# A minibinder for a PC4 domain protein

Our target is the transcriptional coactivator p15 (PC4) C-terminal domain-containing protein from the Terrabacteria group.

Target sequence: MSEFKFEIVEHLLTLSESDKGWTKELNRVSFNGAEPKFDIRSWSPDHSKMGKGVTLTNDEFKIILDAFRG

Starting binder: SMEEEKNLKLVNEAIAYAKKILEKYKDNKEVRAKVKLGLALLIVAKVLLKEGEEEDFKKIVENLKKYVEDVVKEAEA

This is the structural model for those sequences.
């Protein structure tokens, strides 16, 4: 069985924190050695455990950025 | 290039502004949530700029900075 791996390549922003020290964060994350993607996800206090979240490609985030055109 | 250097300065200035607003409005949940959205998007824009993802970055950064400024204006009105 191949081992699932993740690496927080760069911490970008902490969005919130729960009573128990879990944080919701925006990060650059590499899954299984792949190119980093934007990732919005809850993390345990020591970042050893991933909570629920969503991963967005650069192109997907560009669509979000384009929505903020004036 | 000179354009990329200028764009990096623009986005860094906008990020710094948003961070200052977060320090000013420590107890205002609504302002903080809106400013954190703008800040997150500015940081994403900076990552894309550094990775050479070229597009209309000046316009995007200025719109995000204006969004944060408008959040402050509404809170102070």
């Amino acid at each position: 069985m191949s081992e699932f791996k993740f690496e927080i390549v760069e911490h970008l922003l902490t969005l919130s924190e729960s009573d128990k020290g879990w944080t919701k964060e925006l990060n650059r994350v590499s899954f299984n050695g792949a190119e980093p993607k934007f990732d919005i996800r809850s993390w345990s206090p020591d970042h050893s455990k991933m909570g629920k979240g969503v991963t967005l490609t650069n192109d997907e985030f560009k669509i979000i950025l384009d929505a903020f055109r004036g | 290039s000179m354009e990329e250097e200028k764009n990096l300065k623009l986005v860094n200035e906008a990020i710094a502004y948003a961070k200052k607003i977060l320090e000013k409005y420590k107890d205002n949940k609504e302002v903080r949530a809106k400013v954190k959205l703008g800040l997150a998007l500015l940081i994403v824009a900076k990552v894309l700029l550094k990775e050479g993802e070229e597009e209309d970055f000046k316009k995007i950064v200025e719109n995000l900075k204006k969004y944060v400024e408008d959040v402050v204006k509404e809170a102070e009105a």

Every structure and binding outcome here is computed rather than measured.

## V44→D + E53→Y

The starting binder is our reference until a candidate outranks it. Its V44, in helix 2, rests against target F38 and F61. Its loop residue E53 hydrogen-bonds to target N58 and forms a salt bridge with K62, close to the target's negative D59.

With V44→D + E53→Y, the binder likely ranks below the reference. No reliable bound structure emerges. Burying a charge among aromatic rings is a plausible cost, but we cannot separate the two mutations.

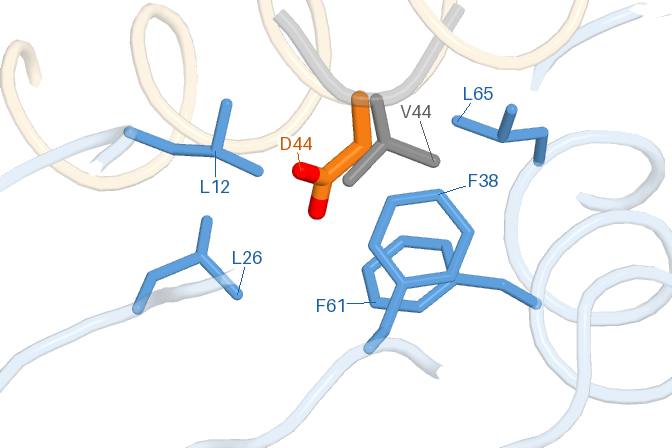
V44→D near target F38 and F61, with the old side chain gray, the new one orange and target residues blue. Dashes in these pictures mark polar contacts in a single prediction; a bond that most other predictions lack is treated as absent in the text.

## L48→Y + N63→L

Binder L48, in helix 2, touches target F38 and N58. Over in helix 3, N63 hydrogen-bonds to the backbone of target F68 and leans on R69.

In this variant, the predicted bond with the target is far weaker than in the reference. The binder's placement is uncertain, so we can only suspect that tyrosine crowds its site, or that leucine's inability to replace the hydrogen bond matters.

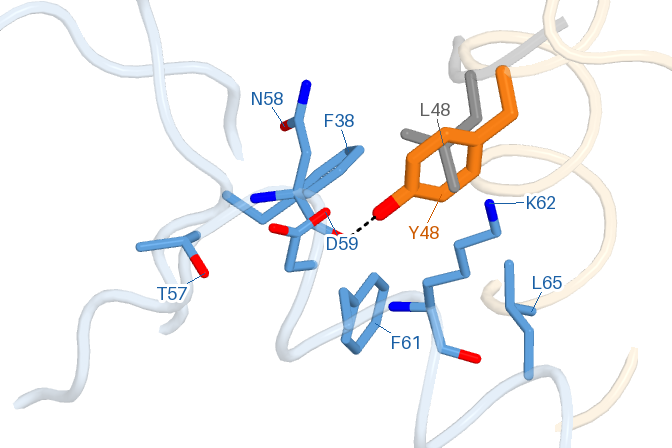
L48→Y among target F38, N58, F61 and K62.

## L39→F + V44→Y

Both mutations put rings on helix 2, where L39 meets target L13 and V44 meets target F38 and F61.

Engineered into the reference, the pair is predicted to loosen binding sharply. There is no trustworthy complex to inspect, though tyrosine may well be too large to sit against the two phenylalanines.

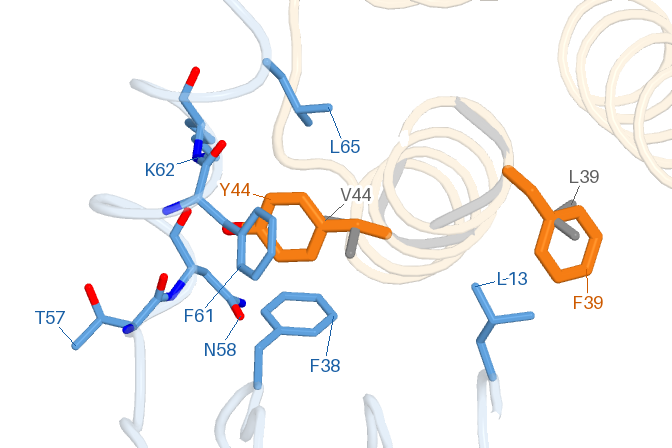
L39→F + V44→Y overlaid on the reference pose, near target L13, F38 and F61.

## E55→D

This candidate shortens an acidic loop residue that has no consistent contact with the target.

The E55→D variant probably binds about as strongly as the reference. Aspartate keeps the charge and finds no regular partner either, which may explain the tie. We keep E55.

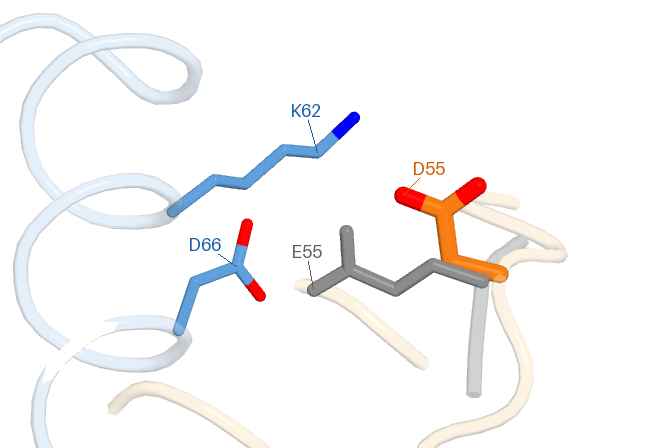
E55→D with target K62 and D66.

## L41→R + N63→H

Binder L41, in helix 2, lies against target L65 and F68, while N63 contacts the target's F68 backbone and R69.

What this pair does, basically, is reduce predicted binding by a wide margin. The binder has no dependable position on the target. Arginine's charge probably suits that greasy patch poorly, although the histidine may contribute.

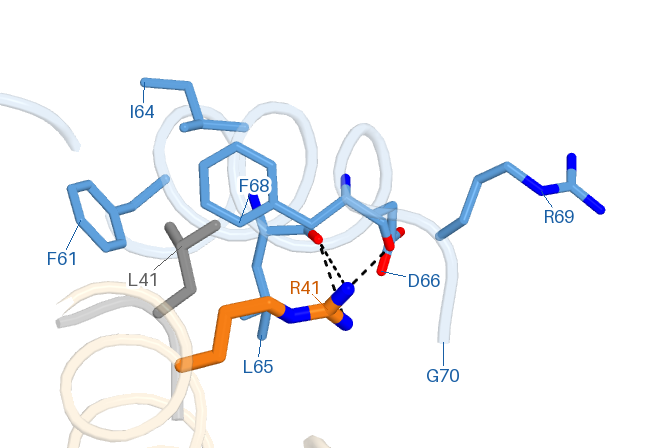
L41→R near target F61, L65 and F68.

## V44→A

Now we trim two methyl groups from V44, which faces target F38 and F61.

What the V44→A variant does to predicted binding is improve it greatly, and it becomes our reference. Alanine still touches both rings, and contacts appear along the helix: binder K36 with target L15, A45 with target L65, and L48 with target K62. The smaller side chain seems to let the whole helix settle more snugly.

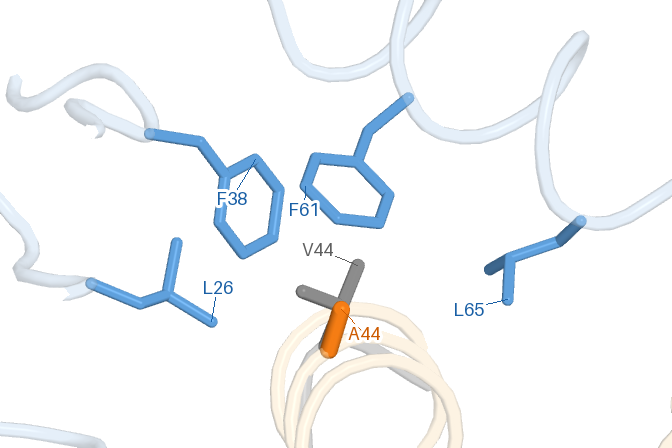
V44→A facing target L26, F38, F61 and L65.

## K36→L

Binder K36, in helix 2, hydrogen-bonds to the backbone of target T14 and rests on L15, both in a strand.

With K36→L, the binder likely ranks below the reference. Leucine touches target L13 and L15, but the hydrogen bond goes, as do the contacts of binder D56 with target R69 through the backbone and of I60 with target F68. Here, extra hydrophobic contact apparently fails to cover those losses.

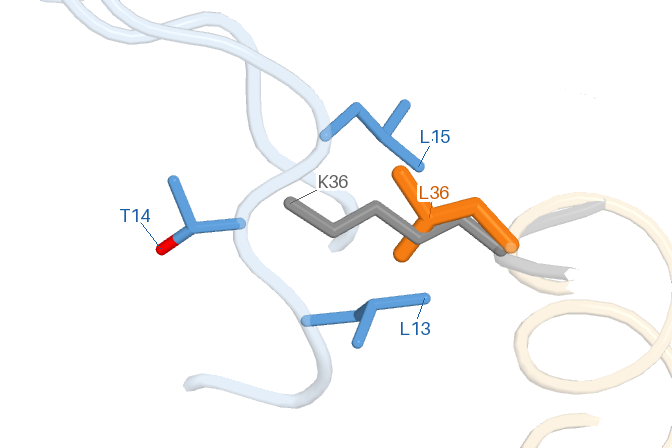
K36→L beside target L13, T14 and L15.

## L37→F + I43→L

Staying on helix 2, L37 has no regular target partner, and I43 touches target L12.

In this variant, the modelled bond with the target is stronger than in the reference, so we carry both mutations forward. F37 reaches target F68, L43 keeps the contact with L12, and binder K36 picks up target L13. The new aromatic contact is an attractive explanation, but neither mutation is tested alone.

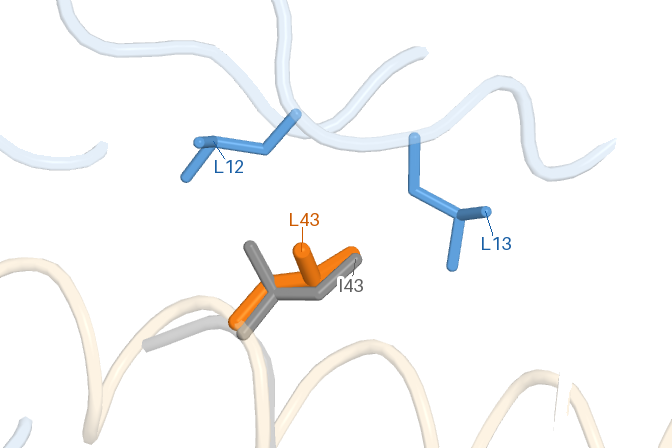
I43→L beside target L12 and L13.

## K36→L + D56→P

Binder K36 now touches target L13 and bonds to the T14 backbone. D56, in the binder's loop, makes a backbone hydrogen bond with target R69.

Engineered into the reference, these mutations are expected to loosen binding. L36 lies against target L13 and L15, while P56 only grazes target D66 and R69. Both hydrogen bonds disappear, along with a salt bridge from binder E55 to target K62, so lost polar contacts are a likely cause.

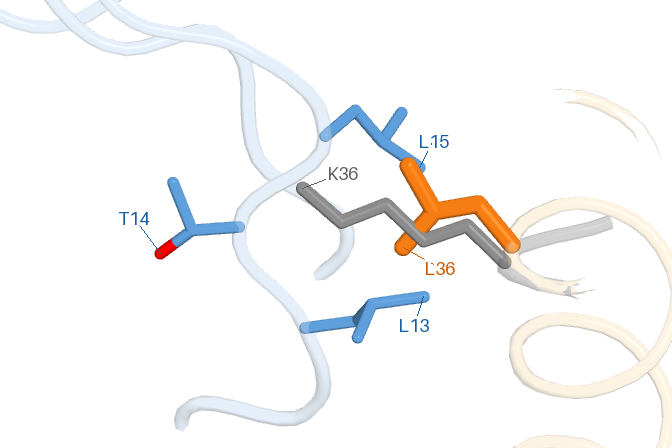
K36→L with target L13, T14 and L15.

## K36→Y

This candidate puts an aromatic ring in place of the lysine that contacts target L13 and the T14 backbone.

The K36→Y variant probably binds far less strongly. Tyrosine keeps the L13 contact but lacks the hydrogen bond. In the loop, binder E55 loses salt bridges to target K62 and R69, while D56 gains one to R69. Such distant changes suggest that the ring shifts how the binder sits.

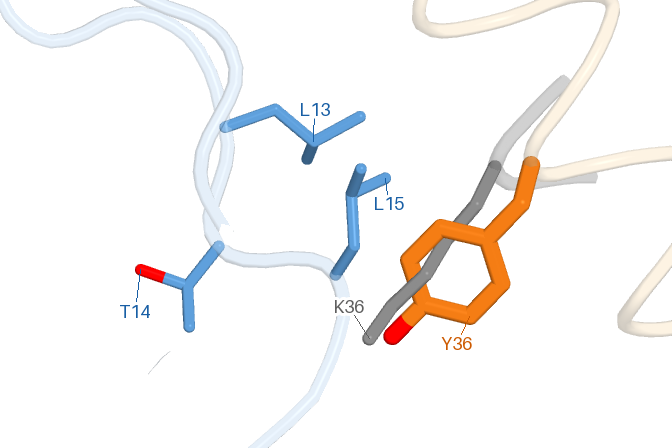
K36→Y beside target L13, T14 and L15.

## L41→Y + L48→F

Binder L41 touches target F61, L65 and F68, and L48 touches target F38, N58 and K62.

What these two rings do, basically, is cut predicted binding severely. The bound arrangement is too uncertain to read. Both leucines already have several neighbours, so there may be no room for more bulk at one site or both.

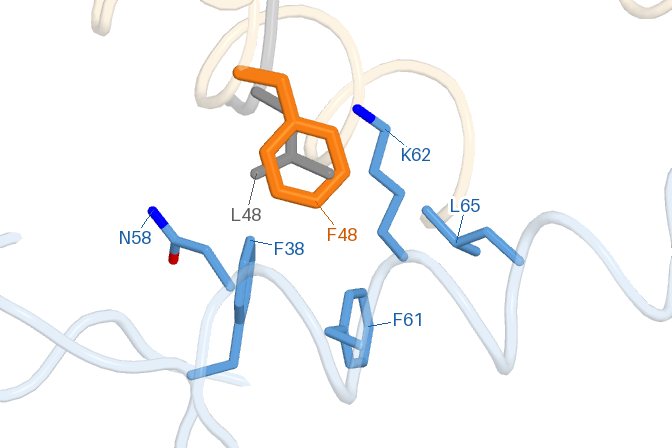
L48→F among target F38, N58, F61 and K62.

## A44→V + K59→E

We return to valine at 44, where alanine meets target F38 and F61, and reverse the charge of K59, which rests on target R69 from helix 3.

What this variant does to predicted binding is essentially nothing, and the reference stands. V44 touches the same rings. E59 contacts target R69 and G70 and bonds to the G70 backbone, while binder N63 loses a bond to the R69 backbone. Given alanine's earlier advantage, glutamate may be offsetting a cost of valine, or valine may matter less in this background.

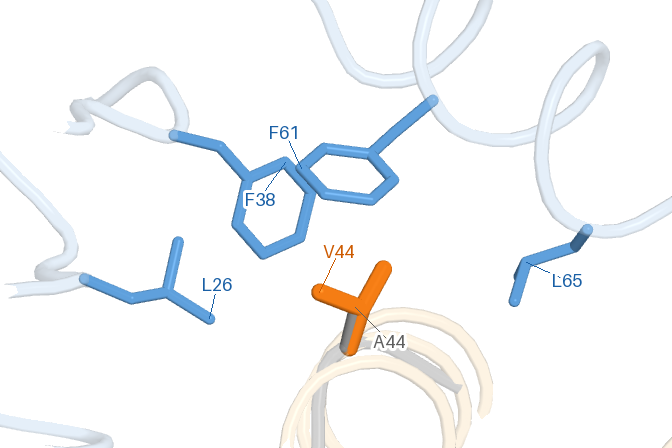
A44→V facing target F38 and F61.

## L48→H

Here a polar ring replaces the leucine lying against target F38, N58 and K62.

With L48→H, the binder likely ranks below the reference. Histidine keeps those neighbours, adds target L65 and bonds to the N58 backbone. Elsewhere, binder K50 gains a salt bridge to target E10, E53 loses its bridge to target K62, and K36 leaves target L13. These contacts don't clearly explain the drop; partly burying a polar group may be the cost.

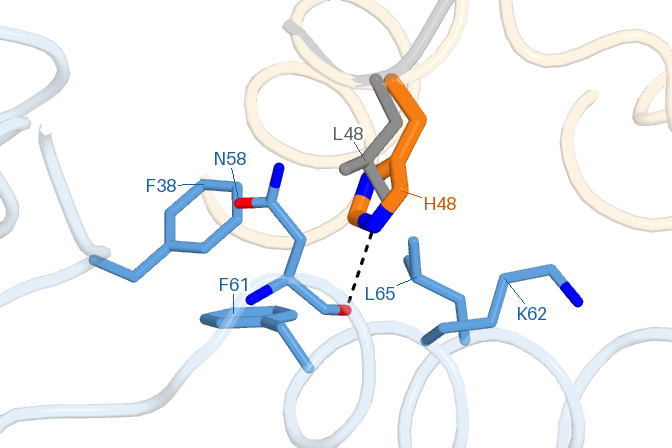
L48→H among target F38, N58, K62 and L65.

## A44→G + E53→Y

This candidate removes the methyl group facing target F38 and F61, and replaces the loop glutamate that pairs with target K62.

In this variant, the computed bond with the target is stronger, and both mutations enter the reference. G44 scarcely reaches the rings, but binder L48 now touches target F61, and L43 gains target L13. Y53 lies against target N58 and K62 and hydrogen-bonds to D59. Binder E55 trades its salt bridges for a backbone hydrogen bond with target K62.

Closer seating of the helix, the tyrosine's contacts, or both could be responsible. Since our first candidate also carries Y53, its D44 now looks the likelier culprit.

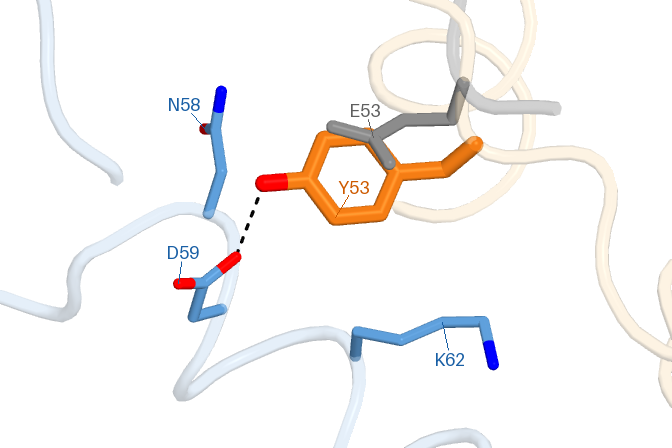
E53→Y near target N58, D59 and K62.

## E51→Q + L64→Q

Binder E51, in helix 2, forms a salt bridge with target R28 and a hydrogen bond with N58. L64, in helix 3, rests on target F68.

Engineered into the reference, the two glutamines are predicted to loosen binding. Q51 hardly contacts its former partners, and Q64 bonds to the F68 backbone in place of the hydrophobic contact. Binder L41 also loses target F61, and L43 loses target L12. Removing either the charge pair or the nonpolar cover could account for this.

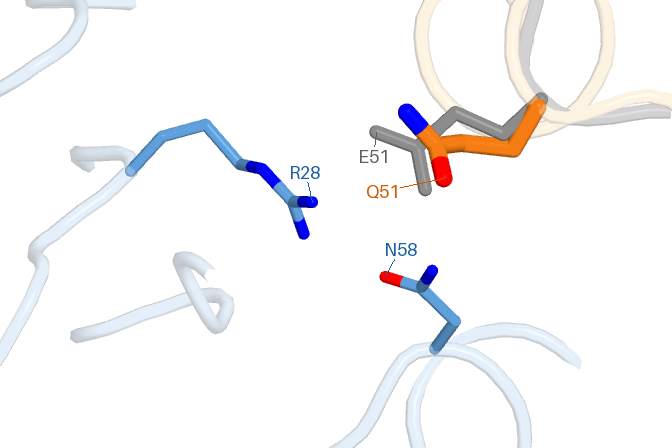
E51→Q near target R28 and N58.

## K36→L with G44 and Y53 present

In the current reference, K36 hydrogen-bonds to the backbone of target T14 and L15, and also leans on L15.

This K36→L variant probably binds about as strongly, and we keep lysine. Leucine touches target L13 and L15, while binder L43 loses target L12. The contacts don't explain why leucine is tolerated this time.

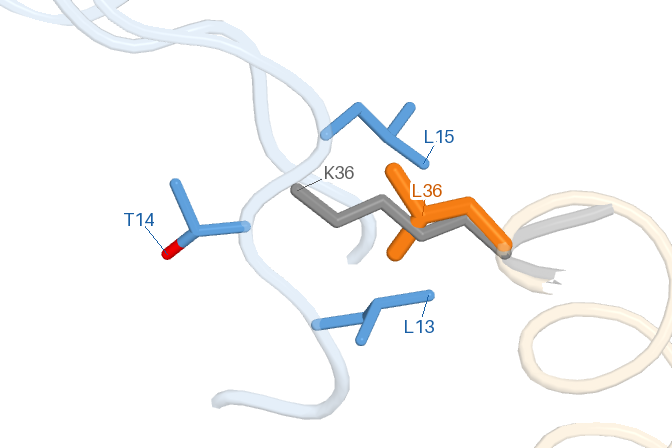
K36→L alongside target L13, T14 and L15.

## What this target wants

Our best design carries L37→F + I43→L + V44→G + E53→Y. It ranks far above the start in predicted binding, with a confidently modelled interface.

Final binder: SMEEEKNLKLVNEAIAYAKKILEKYKDNKEVRAKVKFGLALLLGAKVLLKEGYEEDFKKIVENLKKYVEDVVKEAEA

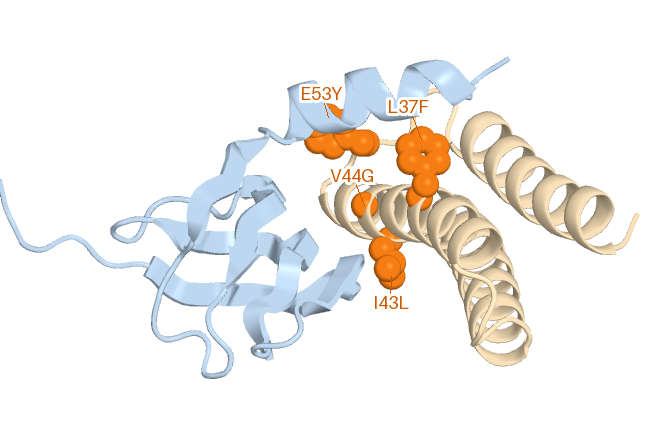
The final complex, with the target pale blue, the binder pale orange and side chains that differ from the start as orange spheres.

The predictions favor a hydrophobic face built mainly on helix 2. Binder L39, L43 and V47 cover target L12 and L13, and L48 meets target F38 and F61. Binder F37, L41 and A45, with I60 and L64 from helix 3, cover the target's L65 and F68 patch. Position 44 does best when small: alanine gives the clearest single gain, and glycine does well alongside Y53.

Around that face, they favor keeping polar partners: E51 for target R28, Y53 for target D59, N63 for the target's F68 backbone and D56 for target R69. Lysine is the safest choice at 36, beside the target strand, where leucine matches it in only one background.

They disfavor tyrosine at 36 and histidine at 48. From paired mutations, and so less certainly, they also warn against charge or large rings at 41 and 44, large rings at 48, and glutamines at 51 and 64.